# Side-chain preferences of a nanobody against an ABM domain-containing protein

The starting design was a 112-residue nanobody, modelled against an ABM domain-containing protein from Hymenochaetales.

Target sequence: MASTPDAFSNKVILVAQVSAKPGKGDDLQRYLTAIHKFSNSDGEPGCLTFRTSRSGDKFVVFEEYADKAAVAKHFEGEQFKAFVAAAPEIAEGGPTLAYYEEFTSA

Starting nanobody: EVQLVESGGGLVQAGGSLRLSCVASGITIAGNIMAWYRQPPGNERDWVATILDSITLYADSVKGRFTVSRDNAKNTLYLQMNSLEPEDTATYYCWDMRHNIWGQGTLVTVSS

In silico complex, binder last:
């Protein structure tokens, strides 16, 4: 996996993983839900996919962006900044961010 | 052992500048998500700035005045604070998001 998308010339796939602190799973889910709502809206046209998932206190977000500039714009969003501000109280470390280029069966 | 040590705090006049450092040991900070937080006297800890990859994020109260950066060769995170105001008085902490590890803090006092 790549730690940044700097070398990518096309769409960027991002897999984010984060765990909630004990008792904070629902709080973490609320923050991720706010990001999900915005990123799937017309307010973030460069976000092509934003899929959130949860297993217990563990969360995985599968994301797709038009290019590396769209990734940067996503991280500047107010909903993401709100998560960042809250993270020490609700997240058990992380998130980890892993970047991929899409391949197809064609 | 993973450790974060902040330094560079002190007393400064309003309008002045300070540069805080956070030296990491036991981990390599390159590629980590790192942040600065501050705790004003008698108040909760507030987010200040985050660096992830080449992207920097700032709380509205400090945007345009503070700059977060890192020097991977020195394994050090920085916070450049310009145009300081008395409201910036706080103990400043660096935080490694991946390992959920805090430094012990460095006190910044801004006099009017």
């Amino acid at each position: 996996m790549a730690s940044t998308p700097d070398a990518f010339s096309n769409k960027v796939i991002l897999v984010a993983q984060v765990s909630a602190k004990p008792g904070k799973g629902d709080d973490l889910q609320r923050y991720l839900t706010a990001i999900h709502k915005f990123s799937n809206s017309d307010g973030e046209p460069g976000c092509l996919t934003f899929r959130t998932s949860r297993s217990g206190d563990k969360f995985v977000v599968f994301e797709e962006y038009a290019d590396k500039a769209a990734v940067a714009k996503h991280f500047e969003g107010e909903q993401f900044k709100a998560f960042v501000a809250a993270a020490p109280e609700i997240a058990e470390g992380g998130p980890t961010l892993a970047y991929y280029e899409e391949f197809t069966s064609a | 052992e993973v450790q974060l040590v902040e330094s560079g705090g002190g007393l400064v006049q309003a309008g002045g500048s300070l540069r805080l450092s956070c030296v990491a040991s036991g981990i390599t900070i390159a590629g980590n998500i790192m942040a600065w937080y501050r705790q004003p006297p008698g108040n909760e800890r507030d987010w200040v700035a985050t660096i992830l990859d080449s992207i920097t994020l700032y709380a509205d109260s400090v945007k345009g005045r503070f700059t977060v950066s890192r020097d991977n060769a020195k394994n050090t995170l920085y916070l450049q604070m310009n145009s300081l105001e008395p409201e910036d008085t706080a103990t400043y902490y660096c935080w490694d998001m991946r390992h959920n590890i805090w430094g012990q803090g460095t006190l910044v006092t801004v006099s009017s």

Residues are numbered sequentially along each chain, without an antibody numbering scheme. Nothing was measured experimentally; all structures and binding effects were computed.

The nanobody's CDR2 residues L52, I55 and L57 covered a largely hydrophobic patch including target A72, F75 and F80. Framework residues Y37, W47 and W102 lay along target K81 to P88. In CDR3, W95 rested on target A87 and P88, and M97 met the target loop at G94 and P95. Each variant was compared with the baseline, the best design up to that point. All substitutions were in the binder.

## CDR3 and neighbouring CDR1

Substituting W to M at position 95 and N to I at position 100 made predicted binding far worse. W95 had covered target A87 and P88, while N100 only grazed the target. The variant could not be placed with confidence. Losing the broad indole may have mattered, but the substitutions were not separated.

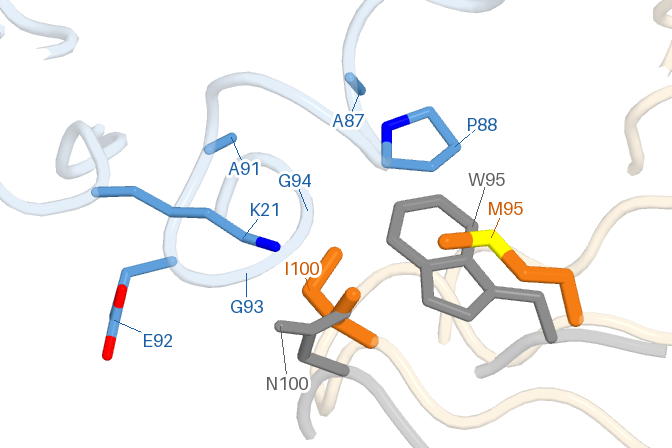
W to M at 95 and N to I at 100 near target K21, A87 and P88, with old side chains gray, new ones orange and target residues blue. These views use one predicted model apiece and draw its polar contacts as dashes; the text follows the consensus of the predictions, so the two can differ.

With M to W at position 97, predicted affinity improved. Tryptophan kept methionine's packing on target G94 and P95 and its backbone hydrogen bond with G94, while also reaching F83, V84 and A87. The larger ring probably filled hydrophobic space between helix and loop. This variant became the baseline.

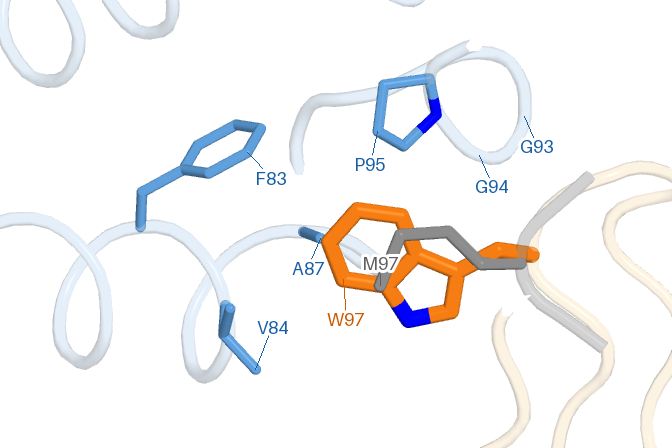
M to W at 97 among target F83, V84, A87, G94 and P95.

Introducing I to L at position 33 and R to T at position 98 left modelled binding essentially unaltered. Residue 33 traded target P95 for target L97, and residue 98 lost its faint contact with G93 and G94. One hydrophobic contact may have offset the other, and neither substitution was kept.

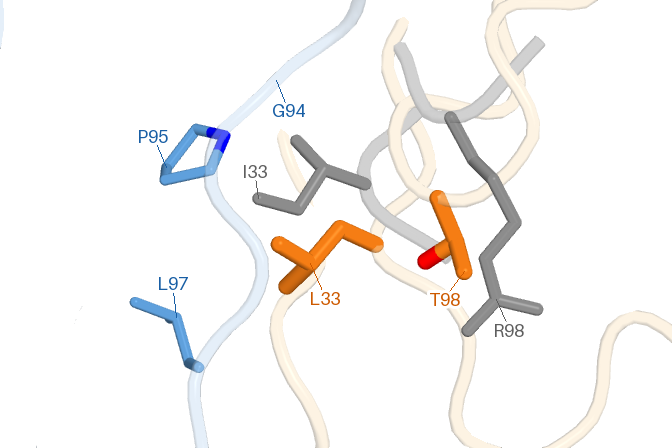
I to L at 33 and R to T at 98 beside target G94, P95 and L97.

## CDR2 and the aromatic patch

The affinity predicted for D to K at position 53 with N to T at position 100 trailed that of the baseline. D53 had packed against target T4, whereas lysine only brushed S3 and T4. T100 settled on target G93, but binder W95 lost A87. Neither substitution could be singled out as the cause.

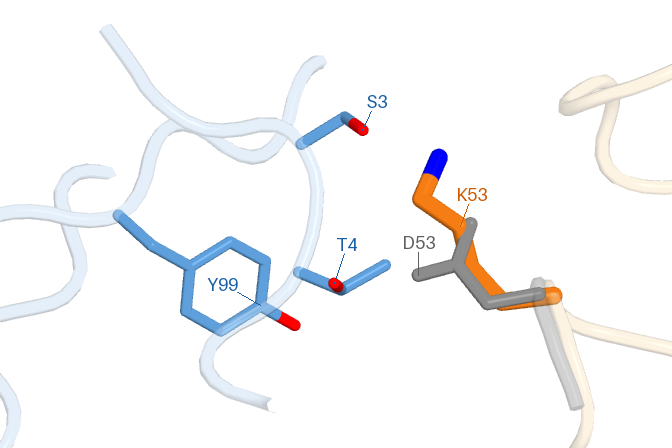
D to K at 53 beside target S3, T4 and Y99.

The variant with L to Y at position 52 was expected to bind less avidly. Leucine had contacted target F75, F80 and L97. Tyrosine added packing on target Y99 and a hydrogen bond to the S3 backbone, but lost F80. Accommodating the hydroxyl may have drawn the ring away from the patch.

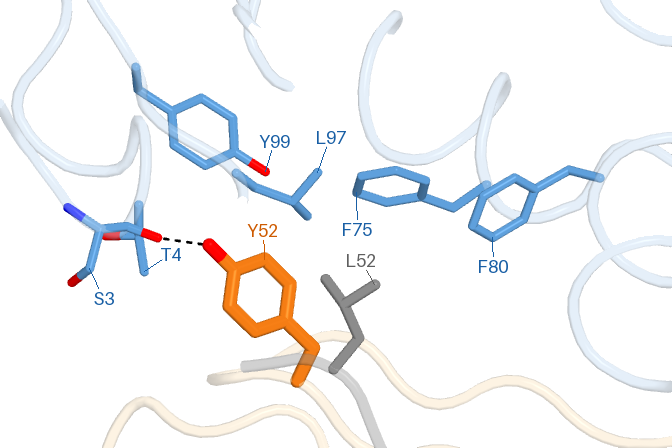
L to Y at 52 among target S3, F75, F80, L97 and Y99.

Substituting L to E at position 52 made predicted binding worse. Glutamate kept target L97 and hydrogen-bonded to target Y99, but gave up F75 and F80. A carboxylate is costly to remove from water and probably suited this nonpolar surface poorly.

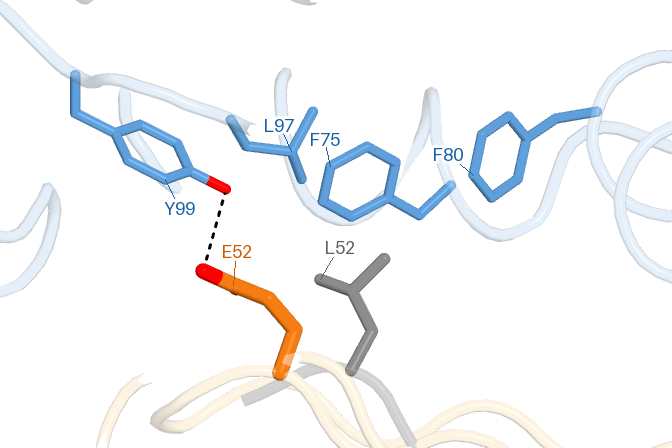
L to E at 52 near target F75, F80, L97 and Y99.

With L to F at position 52, predicted affinity was retained. Phenylalanine preserved leucine's contacts with target F75, F80 and L97, suggesting that tyrosine's difficulty lay in its hydroxyl rather than its ring. Elsewhere, framework salt bridges formed while binder I55 and L57 lost some packing. The baseline kept leucine.

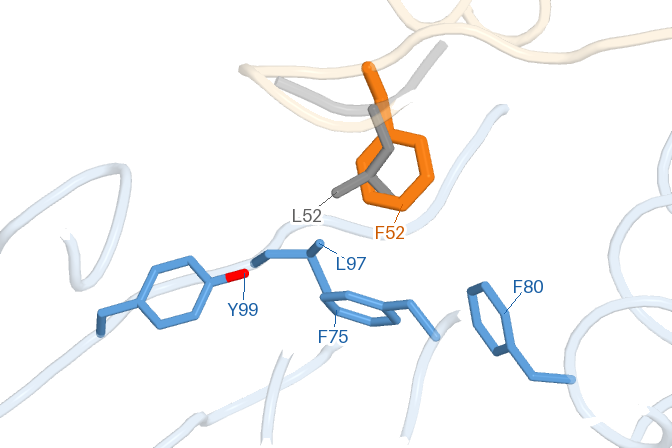
L to F at 52 against target F75, F80 and L97.

Introducing I to M at position 55 and L to V at position 57 did not appreciably alter modelled binding. Methionine covered target A72 and F75 as isoleucine had, while valine exchanged E76 and F80 for F75. Both positions stayed hydrophobic, which may explain the tolerance. The pair was not adopted.

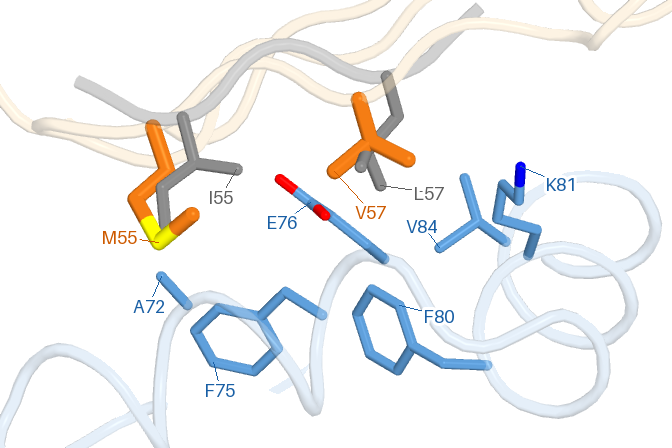
I to M at 55 and L to V at 57 beside target A72, F75, E76 and F80.

The affinity predicted for L to F at position 52 with L to R at position 57 fell far below the baseline's. No reliable binding arrangement emerged. Because F52 alone had been tolerated, arginine was implicated, by itself or in combination. Its long, charged side chain may have fitted badly where leucine had lain against target E76 and F80.

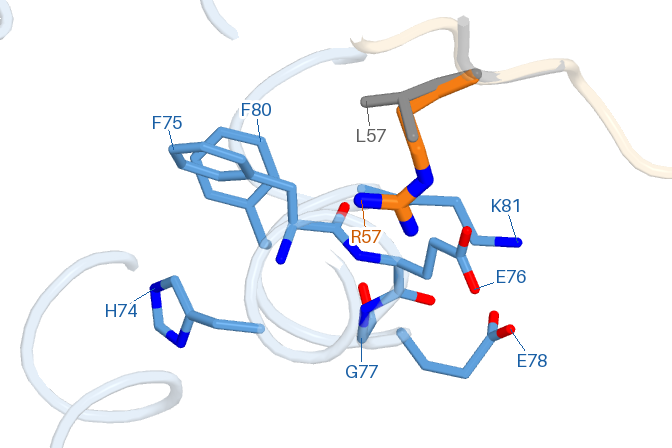
L to R at 57 near target E76, F80 and K81, with the variant laid onto the earlier design's pose.

The variant with L to A at position 52 was expected to bind less avidly. Alanine made no lasting target contact, apparently being too short to reach F75, F80 or L97. A new hydrogen bond from binder S54 to target D6 did not make up the deficit.

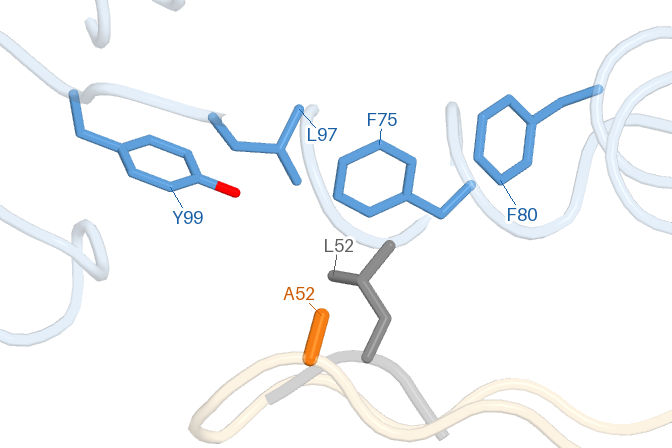
L to A at 52 facing target F75, F80 and L97.

## CDR3 and the interface margins

Substituting N to D at position 100 made predicted binding better. Asparagine had only skimmed target K21 and G93, whereas aspartate formed a salt bridge with K21. The side chains are similar in shape, so the complementary charge was the likely benefit. D100 joined W97 in the baseline.

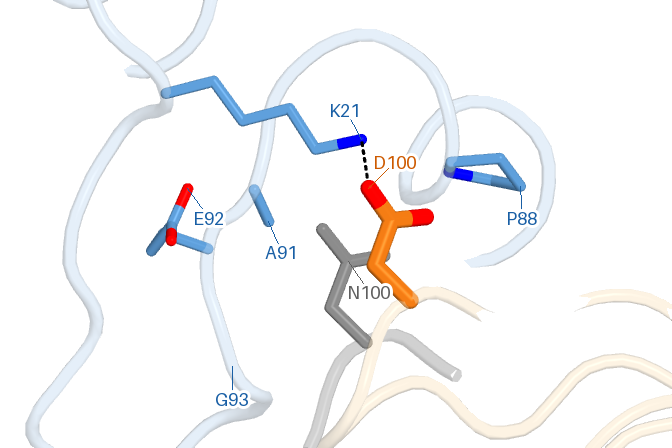
N to D at 100 near target K21 and G93.

With W to M at position 97, restoring the original residue, predicted affinity diminished. Methionine still reached target A87, G94 and P95 but lost F83, A91 and G93. This supported the inference that the site rewarded a broad ring, and W97 remained.

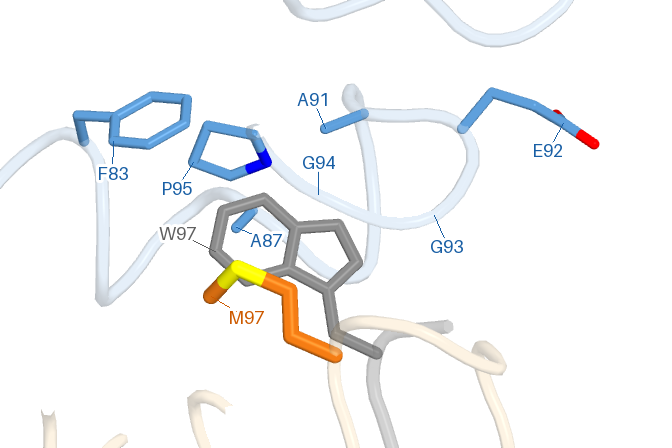
W to M at 97 among target F83, A87, A91, G93, G94 and P95.

Introducing D to M at position 53 and R to K at position 98 boosted modelled binding. Before and after, both positions made only glancing contacts, residue 53 near target S3 and residue 98 near G93. Binder L57 shifted from target F75 to K81. These contacts did not explain the gain, and the substitutions were carried forward together.

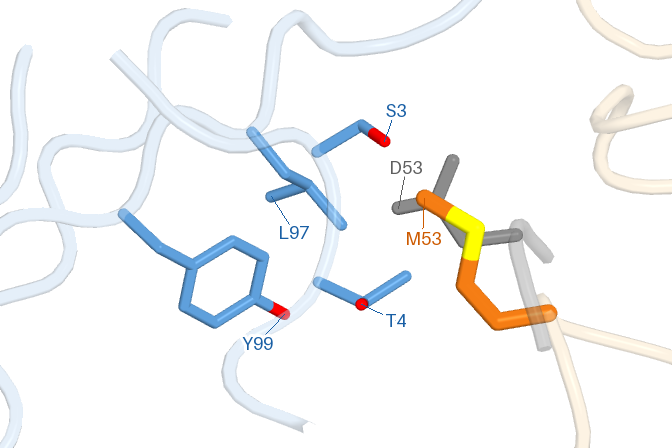
D to M at 53 near target S3, T4 and Y99.

## CDR2 along the target helices

The affinity predicted for L to I at position 57 roughly equalled that of the baseline. Isoleucine kept target E76 and F80 and exchanged K81 for F75, consistent with a similarly sized hydrophobe serving equally well. Binder D60 and K63 gained salt bridges without evident net benefit, and leucine stayed.

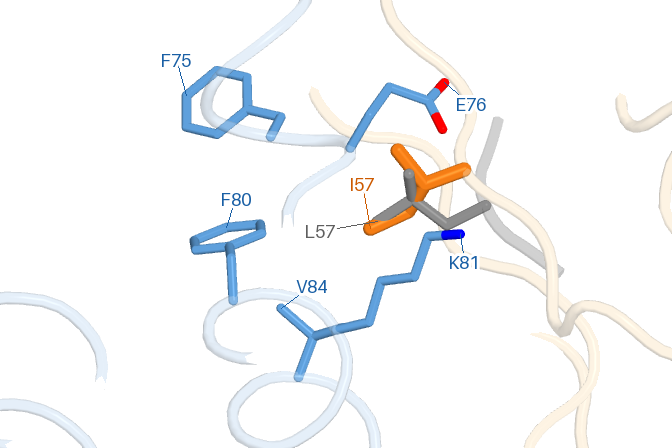
L to I at 57 beside target F75, E76, F80 and K81.

The variant with T to W at position 50 was expected to bind far less avidly. Threonine had packed on target V84, and tryptophan additionally reached F80. However, binder L52 lost F80, Y37 lost its hydrogen bond to the target A85 backbone, and D100 came near the like-charged target E92. The bulky ring probably displaced its neighbours.

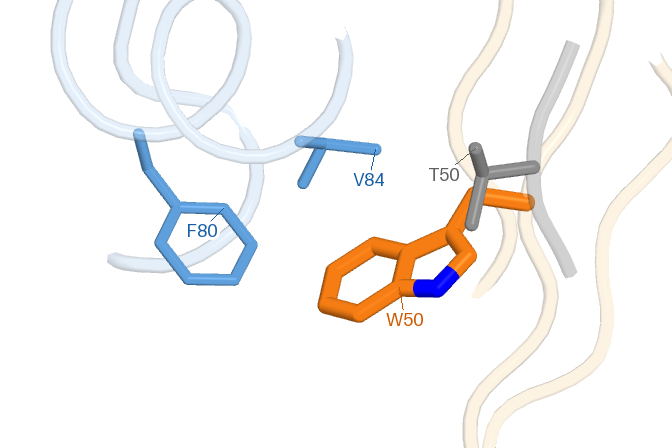
T to W at 50 against target F80 and V84.

Substituting T to N at position 50 and Y to H at position 58 made predicted binding far worse. Asparagine scarcely met target V84, and histidine lost tyrosine's light contact with K81. Binder Y37 and W97 lost hydrogen bonds to the backbones of target A85 and G93, respectively. Poorer packing at V84 may have loosened the interface, although the substitutions were not tested singly.

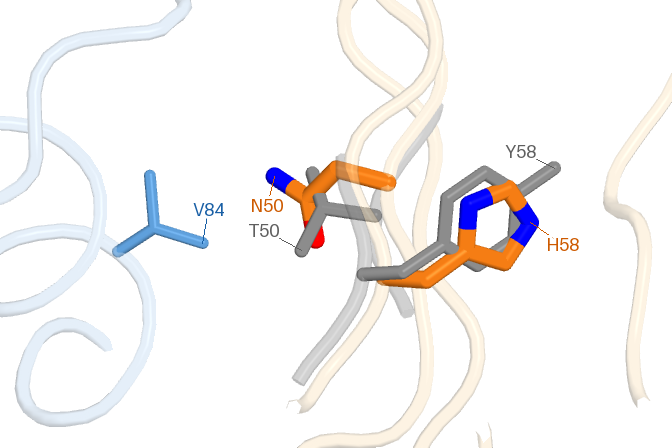
T to N at 50 and Y to H at 58, shown with target V84.

With L to V at position 57 and K to L at position 98, predicted affinity dropped sharply. Valine kept target K81 and gained F75 but lost E76 and F80, while residue 98 remained peripheral. Binder Y37 again lost its bond to target A85. Valine had been tolerated alongside M55 in an earlier baseline, so the loss could not be assigned to it alone.

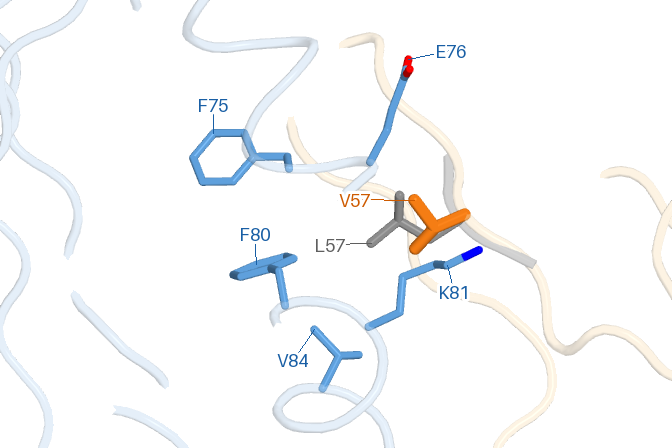
L to V at 57 beside target F75, E76, F80 and K81.

## What the target favoured

The best design carried M53, W97, K98 and D100. It had a confidently modelled interface and was predicted to bind far better than the start.

Final nanobody: EVQLVESGGGLVQAGGSLRLSCVASGITIAGNIMAWYRQPPGNERDWVATILMSITLYADSVKGRFTVSRDNAKNTLYLQMNSLEPEDTATYYCWDWKHDIWGQGTLVTVSS

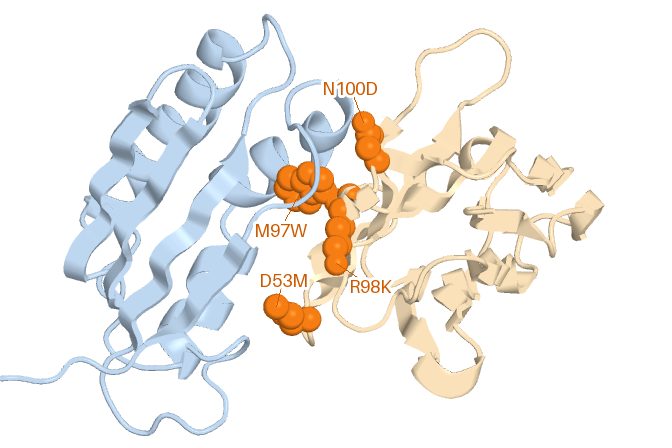
The final complex, with the target pale blue, the binder pale orange and side chains differing from the start as orange spheres.

The predictions favoured a broad aromatic at binder position 97, between target F83 and the loop at G93 to P95, and an acidic residue at 100, opposite target K21. The patch around target F75 and F80 suited nonpolar side chains: leucine or phenylalanine at 52, leucine or isoleucine at 57, and isoleucine or possibly methionine at 55. Compact threonine remained the preferred residue at 50, against target V84. Binder Y37, W47, W95 and W102 covered target K81 to P88, although none was varied alone. M53 and K98 were supported only as a pair.

The predictions argued against small, charged or hydroxyl-bearing residues at 52, tryptophan at 50 and probably arginine at 57. New contacts were generally a poor trade when they came at the expense of residue 52's packing on target F80 or Y37's hydrogen bond to the target A85 backbone.